A helical tyrosine stands out in this site on the target, a nucleotidyltransferase, offering both its ring and its backbone to the binder, a nanobody. Around it lie acidic side chains and a largely nonpolar loop.

Target sequence: MDEIGKIVSGFDYVSAAYVFGSYVHNDDFNDIDAALVISKELNPYTSFKFEMVVARELERRIKPRFEFDVKILNHSPIEFQYEVLKDGEAVFLRDRDHLCKLSLC

Starting nanobody: QVQLVESGGGLVQPGGSLRLSCAASGSIGKILLMGWYRQAPGEQRESVASMDYRGEPEYADSVKGRFTISRDNAKNTVALQMNSLKPEDTAVYYCHAVIRRNYILYEYWGQGTQVTVSS

Predicted complex (target, then binder):
């Protein structure tokens, strides 16, 4: 199992996680971009805090240390959701119905 | 699969030196990190030294100035030069690697090599 996937699986609210951007497409990457699909409705403040909690845990546990940019995909702009689902790669899937929580469903 | 094979452990007197080596083989992809952990009897496994893909070393405070990590990217090997050894350095030393194959991160451990520092 992917180490990123292993760590995010410990958060009960996470239904799916994707990596995208330069990490997926280039050997020369600086940051790791991750997108989460969550199973619980969060307001913008708690969403921001949850994104930071997940990023901090990934940075703490993944060796070597990489900076993670974590975004919740639910209620993100539709163009962003499409880009992540088209060009990103799933590293964790708890629930195959997670797409119905997105605008593209 | 990736295999990590350690060598160079043994018995040495206090103040002596040892050089550990670890070679990675198999479906390696890109090694993001190679390094060494150790575990003494009754203790938790702890990081000793590591080197990431940028060539940046990191050391535990207890070994700084005494241990030197080096890496040969062409041979996918890492070495740990251990000088001024103390009885407190007695432990099983494990090679550790984090690799990326495509977009997947994998973690691998060696079987370990015993280092004993005793009079």
């Amino acid at each position: 199992m992917d180490e990123i996937g292993k760590i995010v699986s410990g958060f009960d609210y996470v239904s799916a996680a994707y990596v995208f951007g330069s990490y997926v497409h280039n050997d020369d990457f600086n940051d790791i971009d991750a997108a989460l699909v969550i199973s619980k409705e969060l307001n913008p403040y708690t969403s921001f805090k949850f994104e930071m909690v997940v990023a901090r845990e990934l940075e703490r546990r993944i060796k070597p240390r990489f900076e993670f940019d974590v975004k919740i995909l639910n209620h993100s702009p539709i163009e962003f959701q499409y880009e992540v689902l088209k060009d990103g790669e799933a590293v964790f899937l708890r629930d195959r119905d997670h797409l119905c929580k997105l605008s593209l469903c | 699969q990736v295999q990590l094979v350690e060598s160079g452990g043994g018995l040495v007197q206090p103040g002596g030196s040892l050089r550990l080596s670890c070679a990675a083989s198999g479906s390696i992809g890109k090694i993001l990190l190679m390094g060494w952990y150790r575990q003494a009897p009754g203790e938790q496994r702890e990081s000793v030294a590591s080197m990431d893909y940028r060539g940046e070393p990191e050391y535990a405070d207890s070994v700084k100035g005494r241990f030197t990590i080096s890496r040969d990217n062409a041979k996918n090997t890492v070495a740990l030069q251990m000088n001024s050894l103390k009885p407190e350095d007695t432990a099983v030393y494990y090679c550790h690697a984090v690799i990326r194959r495509n977009y997947i991160l994998y973690e691998y451990w060696g079987q370990g090599t015993q280092v004993t520092v005793s009079s």

Numbering is sequential along each chain, with no antibody scheme applied. Every structure here, and every verdict on whether binding strengthens, weakens or holds, is computed rather than measured.

At the start, the nanobody's CDR3 makes most of the contacts. Its R100 lies against target Y23 and F29 and forms a salt bridge with D27, while positions 103 to 105 reach the target's E89 and N-terminal residues. From CDR1 and CDR2, L32, L33, D52 and Y53 cover target K63, P64 and F66. Each variant carries substitutions in the best nanobody so far, called the parent sequence.

With L105M in CDR3, the modelled interface improves. Methionine keeps leucine's backbone hydrogen bonds to target D2 and E3 and its packing against E3 and I62, but exchanges contact with I4 for Y23. A longer, unbranched side chain plausibly adapts better to this nonpolar patch. Elsewhere, binder Y103 gains contact with target V24, and binder V98 loses target K63. This variant becomes the parent sequence.

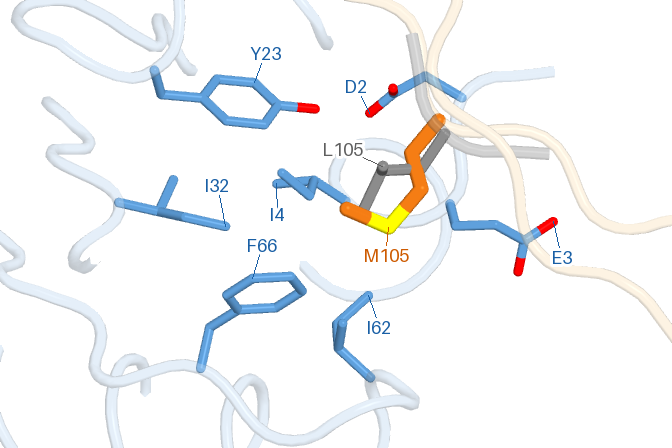
L105M is shown with the old side chain in gray, the new one in orange, and target residues including I4, Y23 and I62 in blue. These views use one predicted model apiece and draw its polar contacts as dashes; some don't hold up in repeat predictions, and the text doesn't count them.

Next door, I104H raises predicted affinity. Isoleucine only rests against target D2, whereas histidine hydrogen-bonds to D2 and E89 and packs against them and V91. A polar ring that links these carboxylates probably suits them better than a hydrocarbon does. The gain comes even though binder Y103 and M105 lose their contacts with target Y23. The parent sequence now carries L105M+I104H.

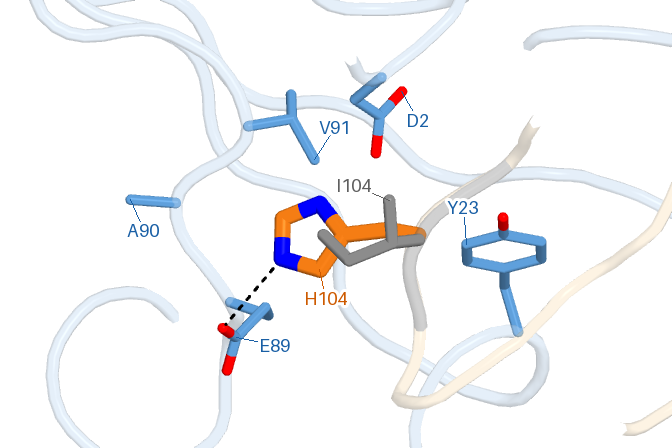
I104H is shown with target D2, E89 and V91.

M105I leaves predicted affinity essentially unchanged. Isoleucine preserves the backbone hydrogen bonds and touches target I4 in place of I62, while binder Y103 regains its backbone hydrogen bond to target Y23. The exchanges appear to balance, and the parent sequence keeps methionine.

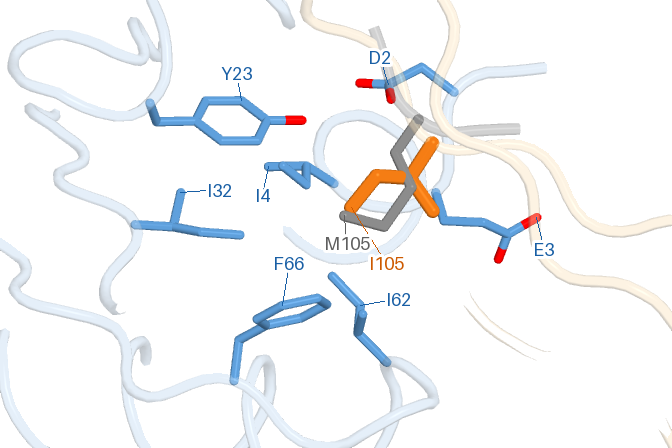
M105I is shown among target E3, I4 and I62.

After Y103W, also in CDR3, the modelled interface holds about steady. Tryptophan lies against target V24 and E89 just as tyrosine does. The larger ring finds no new partner, which suggests that extra aromatic surface has little to offer here, and it is not adopted.

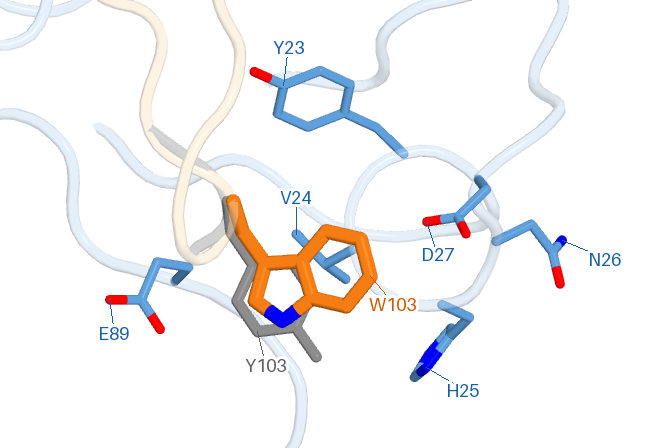
Y103W appears beside target Y23, V24 and E89.

M105L restores the original leucine, and predicted affinity falls. The side chain retains target I62 and trades packing on E3 for I4, and the backbone hydrogen bond from binder Y103 to target Y23 returns. These contacts do not clearly explain the loss, but methionine is now preferred to leucine with either isoleucine or histidine beside it, so it stays.

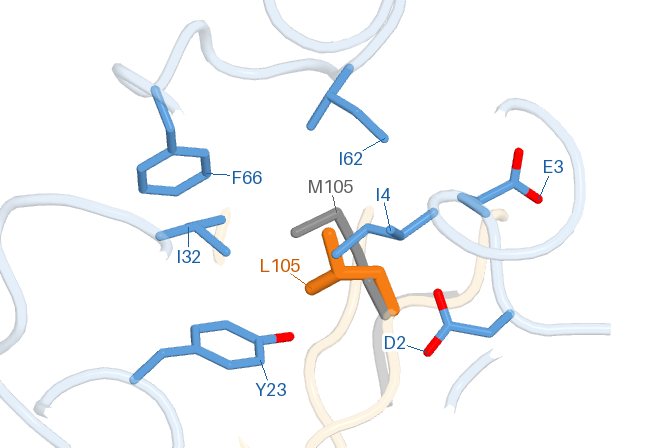
M105L is drawn with target E3, I4 and I62.

With L32M+Y106K, spanning CDR1 and CDR3, the modelled interface deteriorates sharply. In the parent sequence, L32 nestles against target F29, P64 and F66, and binder Y106 touches target M1. The variant cannot be placed reliably on the target, so its contacts are unknown. Either substitution could disturb nonpolar packing, and neither is kept.

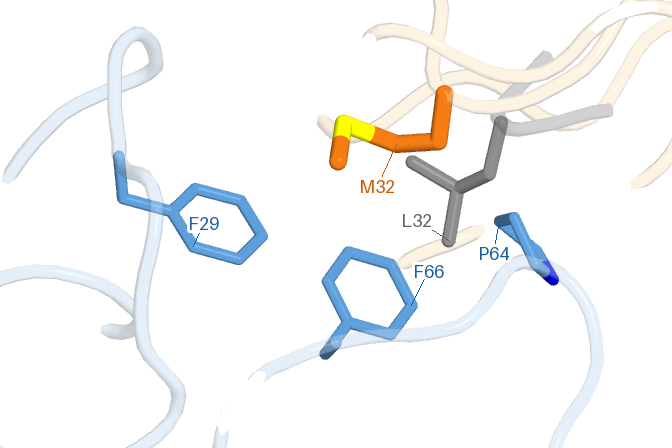
L32M is shown with target F29, P64 and F66.

Predicted affinity falls steeply with M105K. Methionine packs against target E3 and I62, but the lysine variant yields no trustworthy binding geometry for comparison. A positive charge might look attractive near target D2 and E3, yet the hydrogen bonds to them come from the binder's backbone. The side chain faces a largely nonpolar patch, where burying a charge is probably costly.

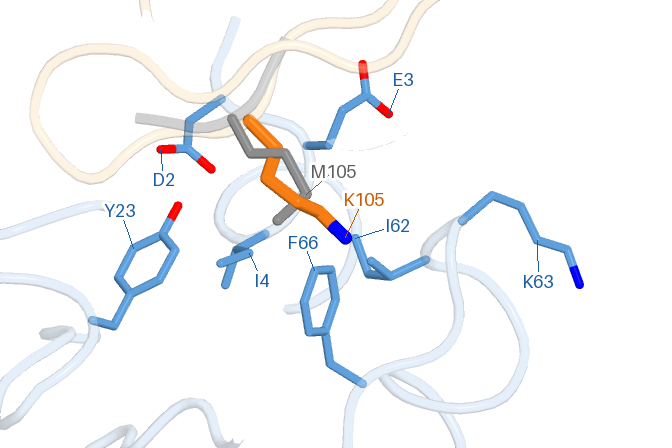
M105K, laid onto the parent sequence's pose, is shown with target E3, I4 and I62.

Y103F+H104R also brings a large fall in predicted affinity. Phenylalanine keeps tyrosine's contacts with target V24 and E89. Arginine still touches target D2 and finds the backbone of A90, but gives up histidine's hydrogen bonds to D2 and E89 and its packing on E89 and V91. The visible losses are at position 104, although this pair alone cannot assign responsibility.

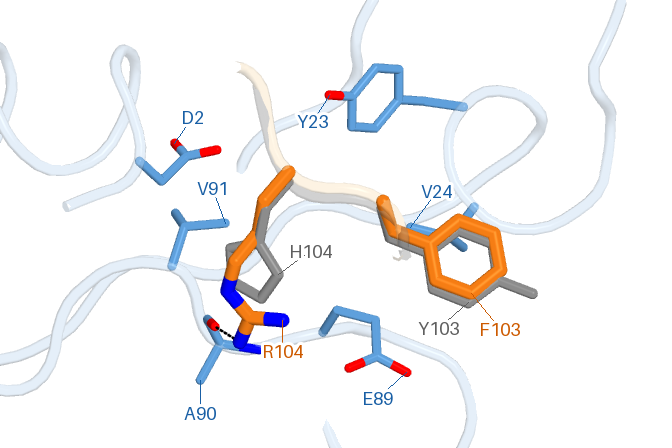
Y103F+H104R is drawn with target D2, V24, E89 and A90.

M105V makes the modelled interface deteriorate severely. The backbone hydrogen bonds survive, but valine packs only against target E3, losing I62 without picking up I4 as isoleucine does. It is probably too short to fill the space, so this position seems to need reach as well as nonpolar character.

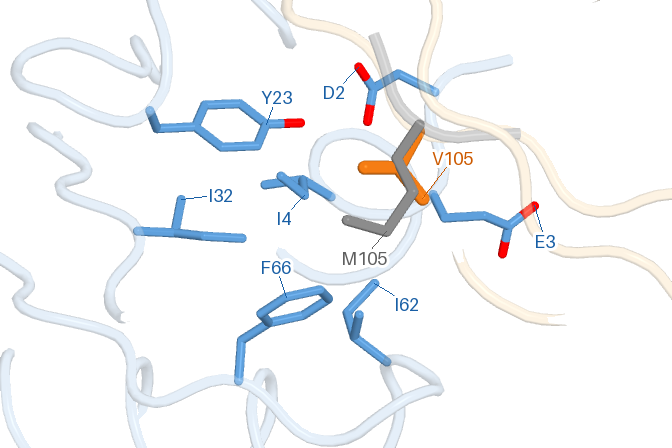
M105V appears among target E3, I4 and I62.

L33P+Y53V alters CDR1 and CDR2, and predicted affinity falls a long way. The parent sequence sets L33 against target K63 and P64, while its Y53 lies on target F66 and hydrogen-bonds to the backbone of F29. No dependable arrangement emerges for the variant. Proline may distort its loop and valine may fall short of F66, but these effects cannot be separated.

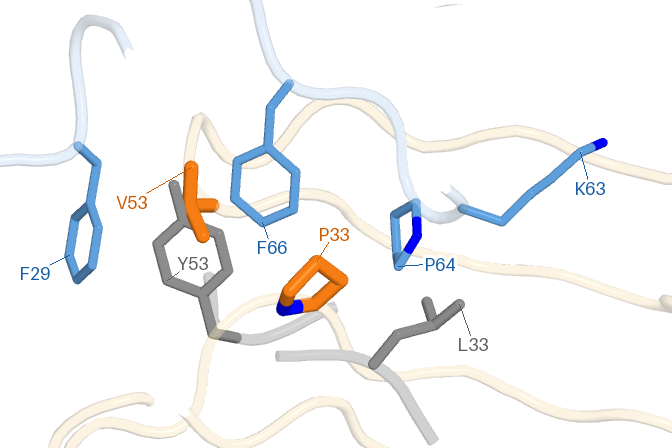
L33P+Y53V is shown with target F29, K63, P64 and F66.

With H104R alone, the modelled interface deteriorates. Arginine again bonds to the backbone of target A90 and forfeits the hydrogen bonds to D2 and E89. Histidine's compact shape therefore seems to matter more than a positive charge near these acids. The drop is smaller than for Y103F+H104R, suggesting that Y103F adds a cost in that pair, although its contacts do not reveal why.

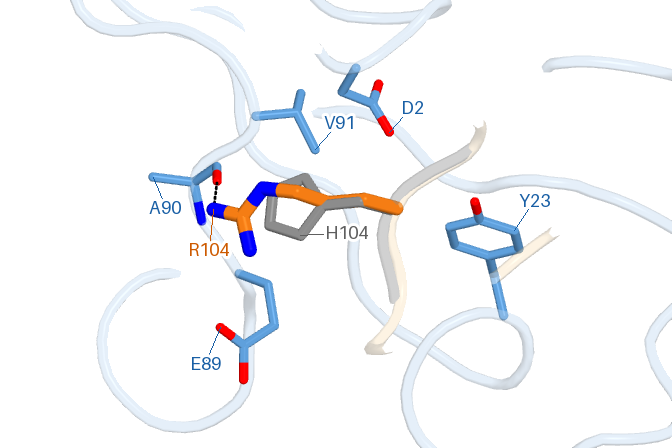
H104R is drawn beside target D2, E89, A90 and V91.

K30N+Y106W lowers predicted affinity. In CDR1, lysine hydrogen-bonds to the backbone of target D27, a residue the shorter asparagine only grazes. In CDR3, tryptophan keeps tyrosine's contact with target M1 and adds D2. Losing a long, positive side chain beside an acidic loop may outweigh the added packing, but neither substitution is tested alone. The parent sequence remains L105M+I104H.

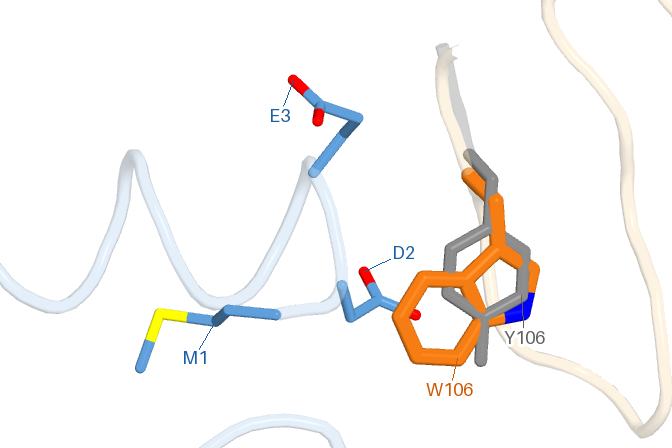
Y106W is shown with target M1, D2 and E3.

With Y53F+Y103L, predicted affinity rises. Phenylalanine stays on target F66 but lacks the hydroxyl to bond to the backbone of F29. Leucine maintains the packing against target V24 and E89, and its backbone recovers the hydrogen bond to Y23. A smaller side chain may let CDR3 settle more comfortably, though the credit belongs to the pair. Both substitutions join the parent sequence.

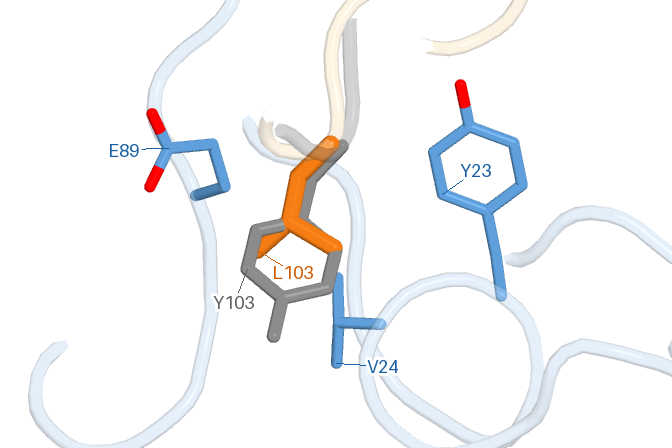
Y103L appears with target Y23, V24 and E89.

L103Y+H104I returns both positions to their starting residues, and the modelled interface deteriorates greatly. Tyrosine keeps the backbone bond to target Y23 and the contact with E89 but loses V24, while isoleucine merely touches D2. Binder Y106 also leaves target M1, and new contacts from binder L32 and M105 to target F29 and Y23, respectively, do not compensate. The result fits the earlier benefit of histidine, though position 103 may contribute.

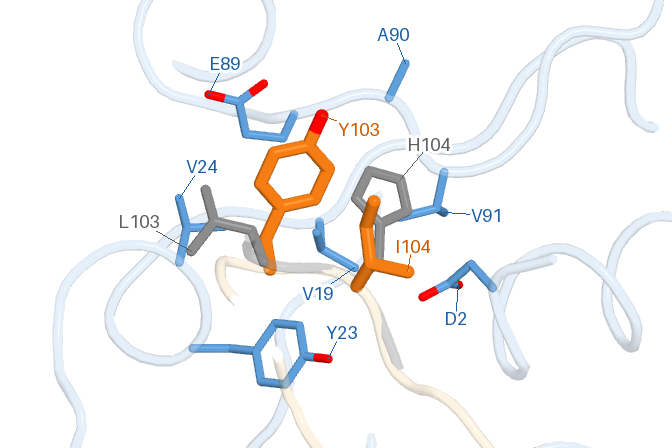
L103Y+H104I is shown with target D2, Y23, V24 and E89.

Predicted affinity falls with R100M+M105I. Methionine at 100 still packs against target Y23 and F29, but cannot reproduce arginine's salt bridge to D27 or its hydrogen bonds to the backbone of Y23 and N26. Isoleucine at 105 again exchanges target I62 for I4. Binder R54 gains a hydrogen bond to target N30, and binder L103 trades its backbone bond to target Y23 for packing on V19 and Y23. Losing arginine's polar contacts looks costly, but that effect is not isolated.

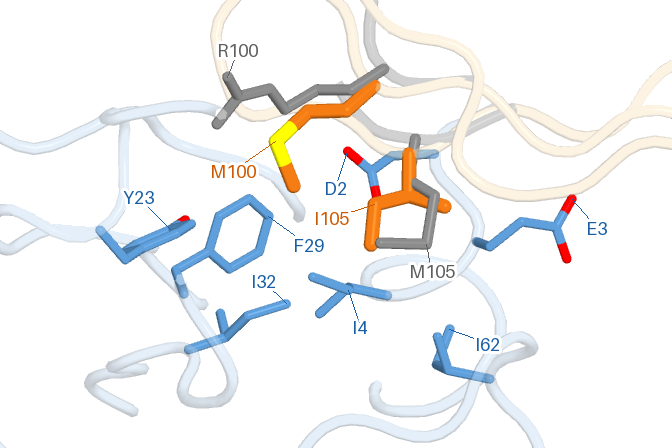
R100M+M105I is drawn with target I4, Y23, F29 and I62.

Under H104I+M105L, the modelled interface deteriorates drastically. The parent sequence uses these positions to engage target D2, E3, I62, E89 and V91, whereas the variant's placement is too uncertain to describe. Each substitution undoes an earlier gain, and binder F53 and L103 evidently cannot make up for the double reversal.

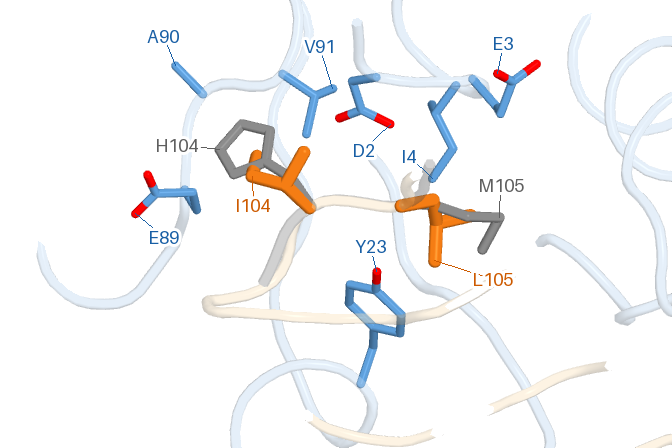
H104I+M105L appears with target D2, E3, E89 and V91.

M105I alone, now alongside F53 and L103, lowers predicted affinity. Isoleucine once more contacts target I4 in place of I62, and this time binder H104 loses its packing against target E89. A substitution that was neutral earlier thus carries a cost here, perhaps by shifting its neighbour. It also means that the fall with R100M+M105I cannot simply be blamed on the missing arginine.

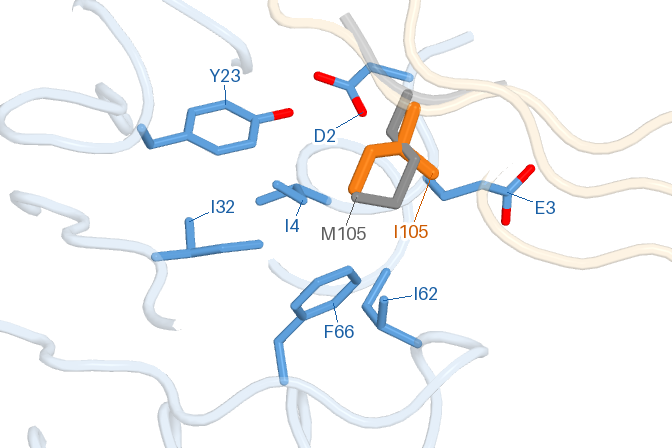
M105I is shown beside target E3, I4, Y23 and I62.

The best design overall carries Y53F+Y103L+I104H+L105M. Its predicted affinity is far above that of the starting nanobody, although confidence in the modelled interface is only moderate.

Final nanobody: QVQLVESGGGLVQPGGSLRLSCAASGSIGKILLMGWYRQAPGEQRESVASMDFRGEPEYADSVKGRFTISRDNAKNTVALQMNSLKPEDTAVYYCHAVIRRNLHMYEYWGQGTQVTVSS

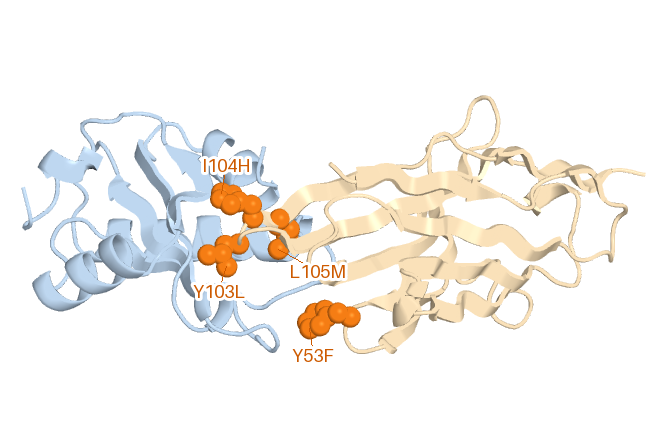
The whole final complex is shown with the target in pale blue, the binder in pale orange, and the side chains that differ from the start as orange spheres.

The predictions favor a binder anchored through CDR3, with the clearest evidence at positions 104 and 105. At 104 they favor histidine, a compact polar ring linking target D2 and E89, over both isoleucine and arginine. At 105 they favor methionine, whose flexible nonpolar side chain reaches target I62 while its backbone bonds to D2 and E3. Leucine does less well there, isoleucine is at best equal, and short valine and charged lysine are the choices most to avoid.

Leucine at 103, against target V24 and E89, is favored together with phenylalanine at 53, against target F66, while a larger ring at 103 adds nothing. Support for the remaining positions comes only from paired substitutions. It suggests keeping binder K30 and R100 beside target D27 and D28, binder L32 and L33 on the loop around target P64, and binder Y106 against target M1. Overall, the modelled target prefers well-fitted nonpolar packing and precisely placed polar groups, and adding positive charge near its acids does not replace either.